Reshaping a Nanobody Against the Cyn Operon Transcriptional Activator

A glutamate near the end of a helix, directly beside an arginine, marked this site on the Cyn operon transcriptional activator of Pannonibacter phragmitetus. The binder was a nanobody of 124 residues, numbered here sequentially along the chain. All structures and effects came from comparing predicted interfaces, and none was measured.

Target sequence: MLRDMSDTLAFIEVAERGCFTAAAESLRTSKARISKKVQDLEQRLGVQLFHRTTRTIRLTEAGTIYFERCRGLVRLISDAESAVGSARVPVRKCALNSSRGLGVSSL

Starting nanobody: QVQLQESGGGLVQAGGSLRLSCAASEHIDNINAMGWFRQAPGKEREFVAAITLLLGRTYYADSVKGRFTISRDNAKRTQYLQMSSLKPEDTAVYYCAAARRLDGDPSKWEYDYWGQGTQVTVSS

That glutamate, the target's Glu16, met Thr52, Leu54, Leu55 and Arg57 of the nanobody's CDR2 loop. CDR3 lay along target residues Arg17, Cys19 and Ala22, while CDR1 reached the loop containing Thr56. Each variant was compared with the parent sequence, meaning the best design up to that point. All substitutions were in the nanobody.

The first variant was D103R in CDR3, where the aspartate rested on the target's Ala22, close to Glu25. The modelled interface improved, and this became the parent sequence. Arginine packed against Thr21, Ala22 and Glu25 and formed a salt bridge with the glutamate, probably turning repulsion into attraction.

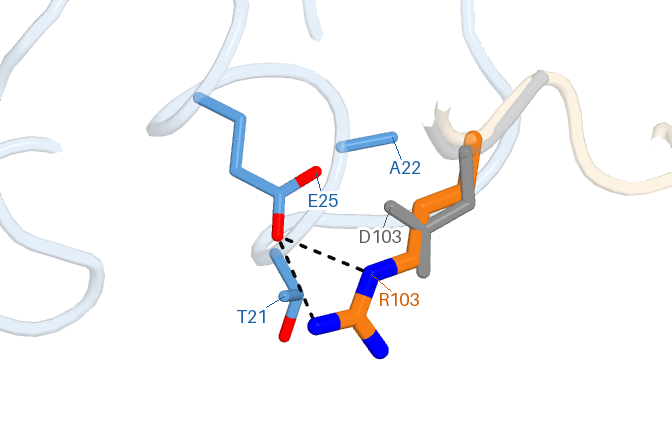
D103R beside target Thr21, Ala22 and Glu25, with the old side chain gray, the new one orange and target residues blue. Here and below, any dashes link polar atoms that lie close in one sampled model; the text counts only contacts that most of the models share.

Next door, G104H replaced a glycine that only grazed the target's Glu25. The modelled interface deteriorated, so glycine stayed. Histidine merely brushed Arg17 and Glu25, while the nanobody's Arg103 gained a backbone hydrogen bond to Arg17 but stopped packing on Glu25. The larger residue may have disturbed its neighbour's placement.

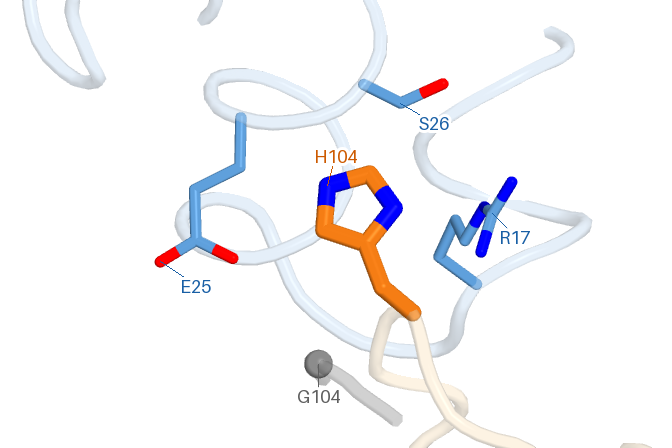
G104H near target Arg17, Glu25 and Ser26.

L102V altered a CDR3 leucine that lay against the target's Arg17 and hydrogen-bonded to it through the backbone. The modelled interface deteriorated sharply, and leucine was retained. No reliable binding arrangement emerged. Valine is shorter and branches at its beta carbon, which may have suited this close backbone approach poorly.

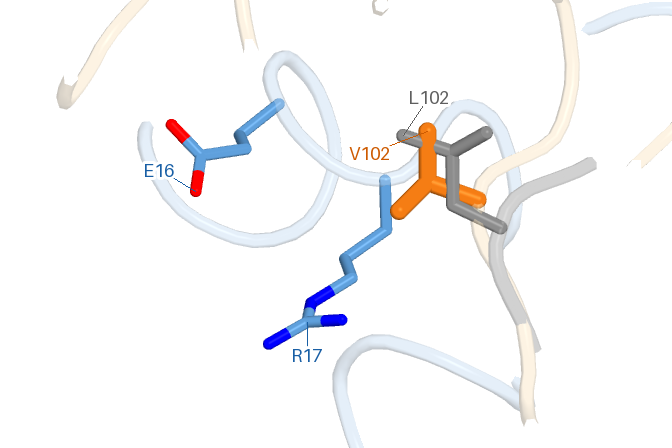
L102V with target Glu16 and Arg17.

W109D exchanged a CDR3 tryptophan at the fringe of the target's Arg17 for aspartate. A large deterioration in the modelled interface ruled it out, and the nanobody could not be placed with confidence. So faint a contact did not explain the loss; the ring may have supported the loop's own shape.

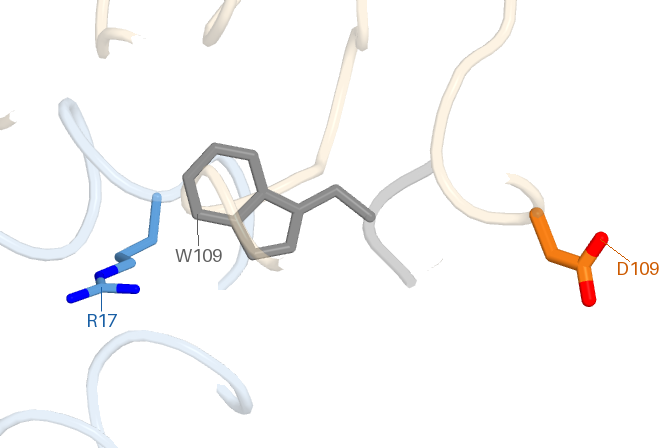
W109D near target Arg17, with the variant laid onto the earlier pose.

In D29P/R100H, the CDR1 aspartate had packed and formed a salt bridge with the target's Arg58, and the CDR3 arginine had skimmed Arg17, Gly18 and Thr56. The modelled interface improved, and both substitutions were carried forward. Proline made no consistent contact, and histidine only grazed Arg17. Stiffening CDR1 or removing positive charge near target arginines might have helped, but the contacts offered no clear explanation, and neither substitution could be credited alone.

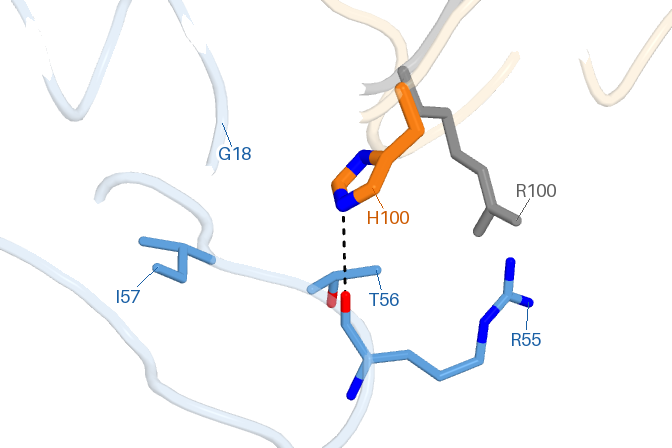
R100H near target Gly18, Arg55, Thr56 and Ile57.

H100R/R103D restored two starting residues, replacing the histidine near the target's Arg17 and the arginine paired with Glu25. The modelled interface deteriorated, and the parent sequence stood. Arg100 regained its faint contacts, Asp103 again faced a like charge, and the nanobody's Arg101 lost a hydrogen bond to the backbone of target Arg55. The broken salt bridge was a plausible contributor, given the earlier D103R result.

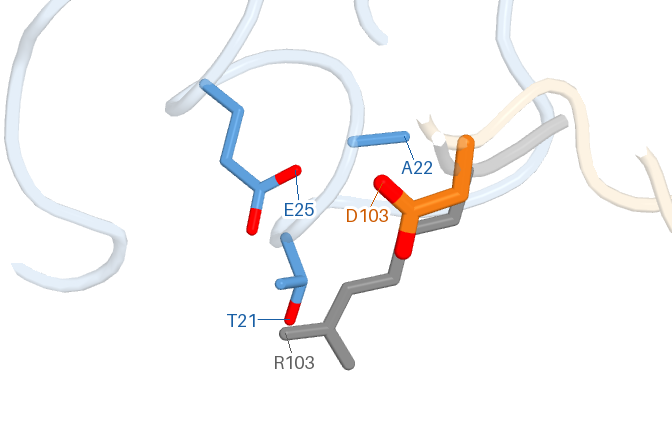
R103D with target Thr21, Ala22 and Glu25.

In CDR2, R57I replaced an arginine that formed salt bridges with the target's Glu13 and Glu16, despite lying close to Arg17. The modelled interface deteriorated greatly, with no dependable placement, and arginine was kept. A hydrocarbon side chain could not pair with the glutamates, the likely source of the loss.

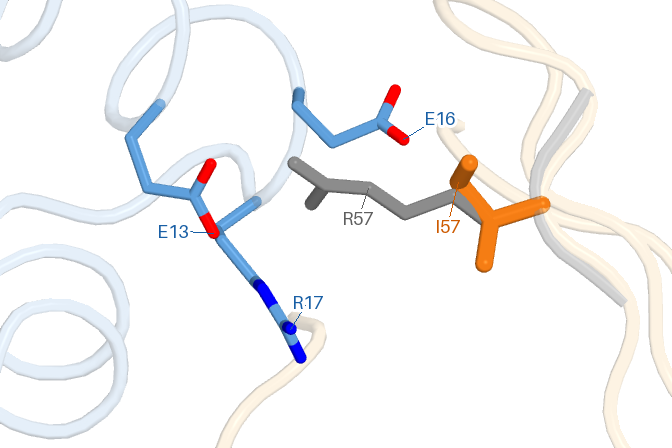
R57I beside target Glu13, Glu16 and Arg17, with the variant laid onto the earlier pose.

N32H changed a CDR1 asparagine in light contact with the target from Ala15 through Gly18. The modelled interface was essentially unchanged, and the substitution was not adopted. Histidine packed against Arg17 and Gly18, but the closer fit apparently brought no net benefit.

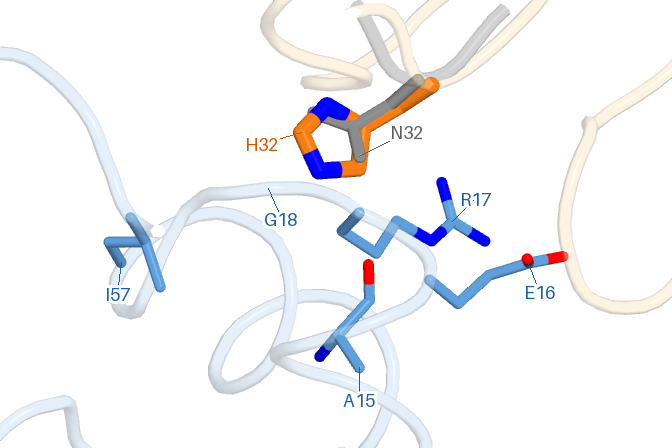
N32H along target Ala15, Glu16, Arg17 and Gly18.

L55F enlarged a CDR2 leucine that packed on the target's Glu16 and Phe67 and made a backbone hydrogen bond to Glu16. The modelled interface deteriorated markedly, leaving leucine in place. Phenylalanine reached further, adding Ile12, Arg71 and Val74, but the hydrogen bond disappeared. Fitting the ring probably displaced the backbone, at a cost the extra packing did not repay.

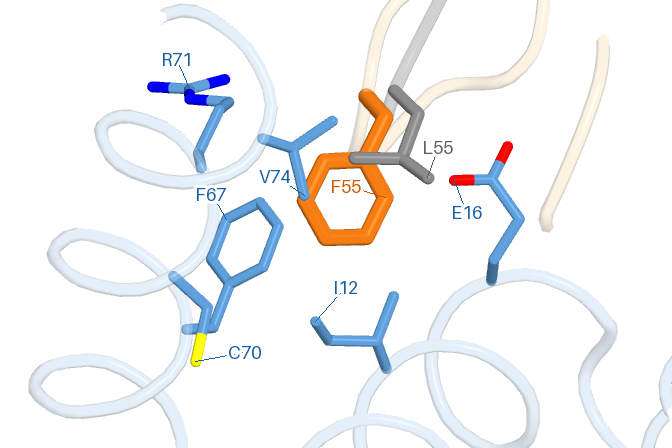
L55F among target Ile12, Glu16, Phe67, Arg71 and Val74.

N30A shortened a CDR1 asparagine that lay on the target's Thr56 and Arg58 and hydrogen-bonded to the latter. The modelled interface held steady, and the parent sequence was kept. Alanine preserved the packing without the hydrogen bond, suggesting that this bond contributed little.

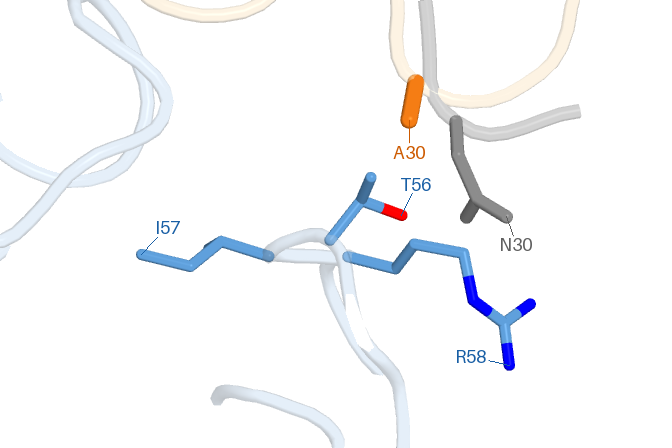
N30A beside target Thr56, Ile57 and Arg58.

N30Y put a large aromatic side chain in place of the same asparagine. Again the modelled interface scarcely changed, and asparagine remained. Tyrosine reproduced both the packing and the hydrogen bond to the target's Arg58. The position evidently had room for very different sizes.

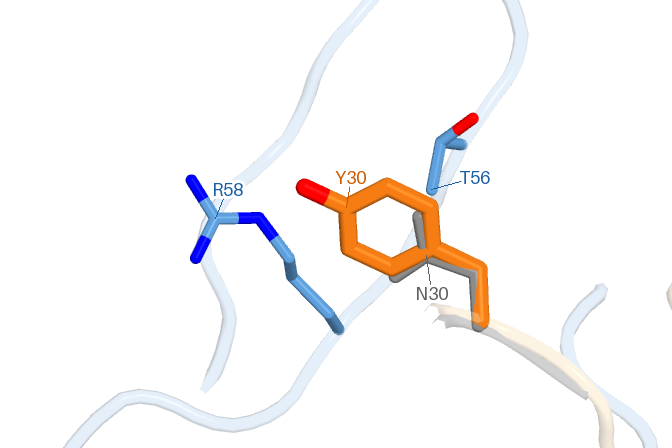
N30Y with target Thr56 and Arg58, with the old binder laid onto the new pose.

R101K exchanged a CDR3 arginine that packed on the target's Cys19 and hydrogen-bonded to the backbone of Arg55. The modelled interface stayed about level, so lysine was not taken up. It kept the Cys19 contact without the hydrogen bond, suggesting that a long, positively charged side chain sufficed.

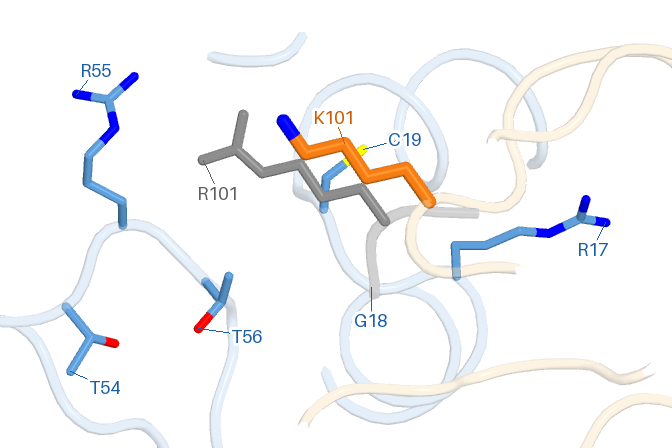
R101K near target Cys19 and Arg55.

N30S/L55N combined substitutions at the asparagine facing the target's Thr56 and Arg58 and the leucine facing Glu16 and Phe67. The modelled interface deteriorated severely, and neither was kept. No credible arrangement of the complex was found. Since position 30 had tolerated alanine and tyrosine, loss of the leucine's nonpolar fit was the likelier cause, although this variant could not separate the two.

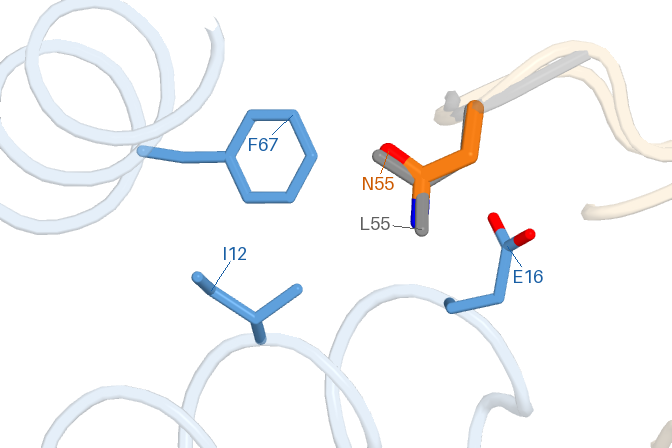
L55N near target Ile12, Glu16 and Phe67, with the variant laid onto the earlier pose.

L54R replaced a CDR2 leucine that rested on the target's Ala15 and Phe67 and made a backbone hydrogen bond to Arg71. The modelled interface improved, giving a new parent sequence. Arginine retained those contacts and added a hydrogen bond to the backbone of Ala15. Its aliphatic stem probably stood in for leucine while its polar tip reached the carbonyl oxygen.

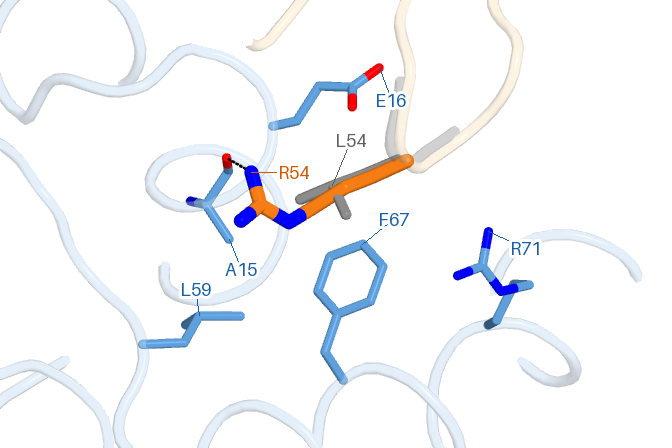
L54R with target Ala15, Phe67 and Arg71.

R101D/R103T removed two CDR3 arginines, the first on the target's Cys19 and near Arg55, the second on Thr21, Ala22 and Glu25. A steep deterioration in the modelled interface followed, and both arginines were retained. Aspartate still packed on Cys19, and the nanobody's Asn30 gained a hydrogen bond to Thr56, but threonine made only glancing contacts. Losing the Glu25 salt bridge probably mattered, though the share of each substitution was unresolved.

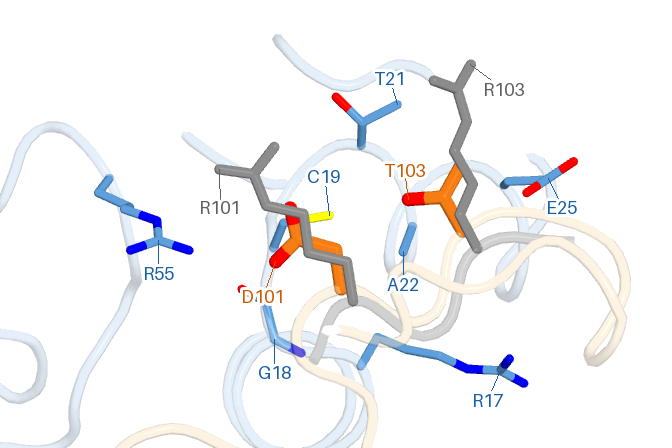
R101D/R103T near target Cys19, Thr21, Ala22, Glu25 and Arg55.

L102Q introduced an amide in place of the leucine held against the target's Arg17. The modelled interface deteriorated, and the parent sequence was unchanged. Glutamine packed on Glu16 and Arg17, hydrogen-bonded to the Glu16 backbone and kept the main-chain pairing with Arg17, but lost the other hydrogen bond to that arginine. The new polar contact apparently could not replace leucine's fit.

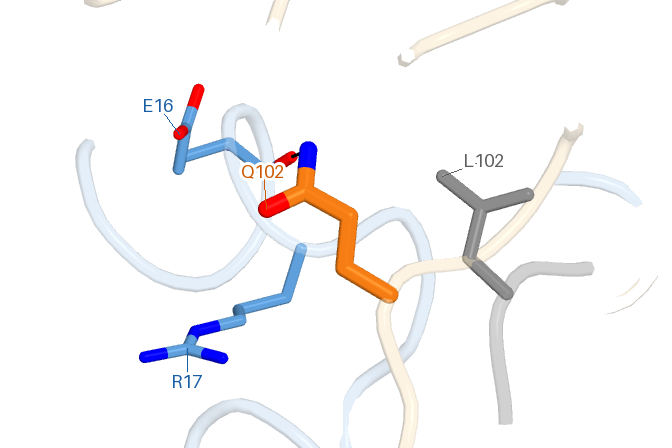
L102Q beside target Glu16 and Arg17.

L102I replaced the same leucine with its isomer. The modelled interface deteriorated substantially, so leucine stayed. Isoleucine packed on the target's Glu16 and Arg17 and kept the main-chain pairing, but it too lost the other hydrogen bond, and the nanobody shifted. Its His100 took over from Asn30 on Thr56, and its Arg103 stopped packing on Glu25. With both valine and isoleucine faring worse than glutamine, beta branching seemed particularly ill suited here.

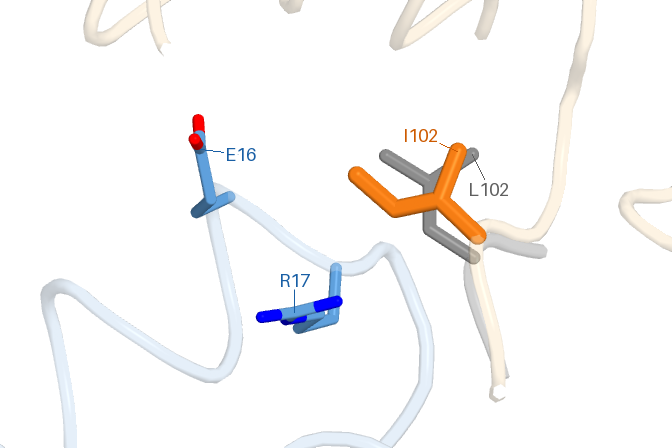
L102I beside target Glu16 and Arg17.

R57S put a small polar residue in place of the arginine bridging the target's Glu13 and Glu16. The modelled interface deteriorated, and the substitution was dropped. Serine scarcely reached Glu16 and made no salt bridge. Together with isoleucine, it suggested that this position needed both length and positive charge.

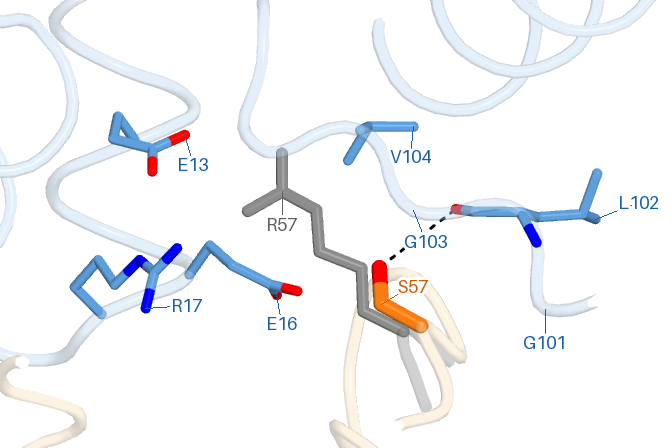
R57S near target Glu13, Glu16 and Arg17.

The best design overall carried D29P/L54R/R100H/D103R. Its modelled interface was greatly improved over the start, although predicted with only moderate confidence.

Final nanobody: QVQLQESGGGLVQAGGSLRLSCAASEHIPNINAMGWFRQAPGKEREFVAAITLRLGRTYYADSVKGRFTISRDNAKRTQYLQMSSLKPEDTAVYYCAAAHRLRGDPSKWEYDYWGQGTQVTVSS

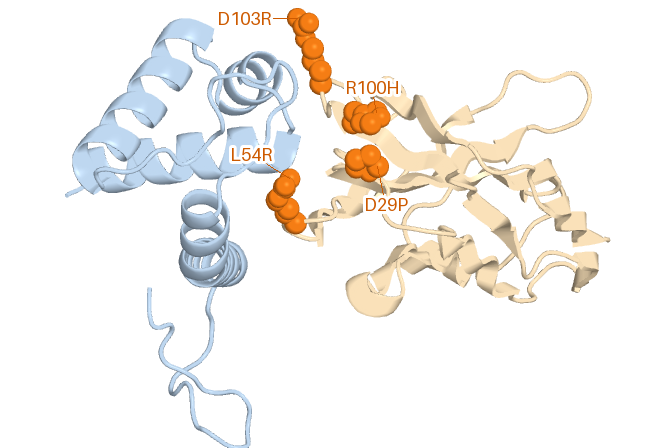
The final complex, with the target pale blue, the nanobody pale orange and side chains that differ from the start as orange spheres.

For this target, the predictions favored arginines facing the acidic side chains, with nanobody position 57 at Glu13 and Glu16 and position 103 at Glu25. They also favored arginine at 54, packing on Phe67 while hydrogen-bonding to the Ala15 backbone. Leucine was preferred at 55, against Glu16 and Phe67, and at 102, against Arg17, each with its backbone hydrogen bonding intact. Thr52 also bonded to Glu16 but was never varied. Position 101 accepted arginine or lysine over Cys19, positions 30 and 32 were tolerant, and Pro29 and His100 were supported only as a pair. The predictions argued against neutral residues at 57, acid at 103, an aromatic ring at 55 and beta branching at 102, and for leaving Gly104 and Trp109 in place despite their slight contact with the target.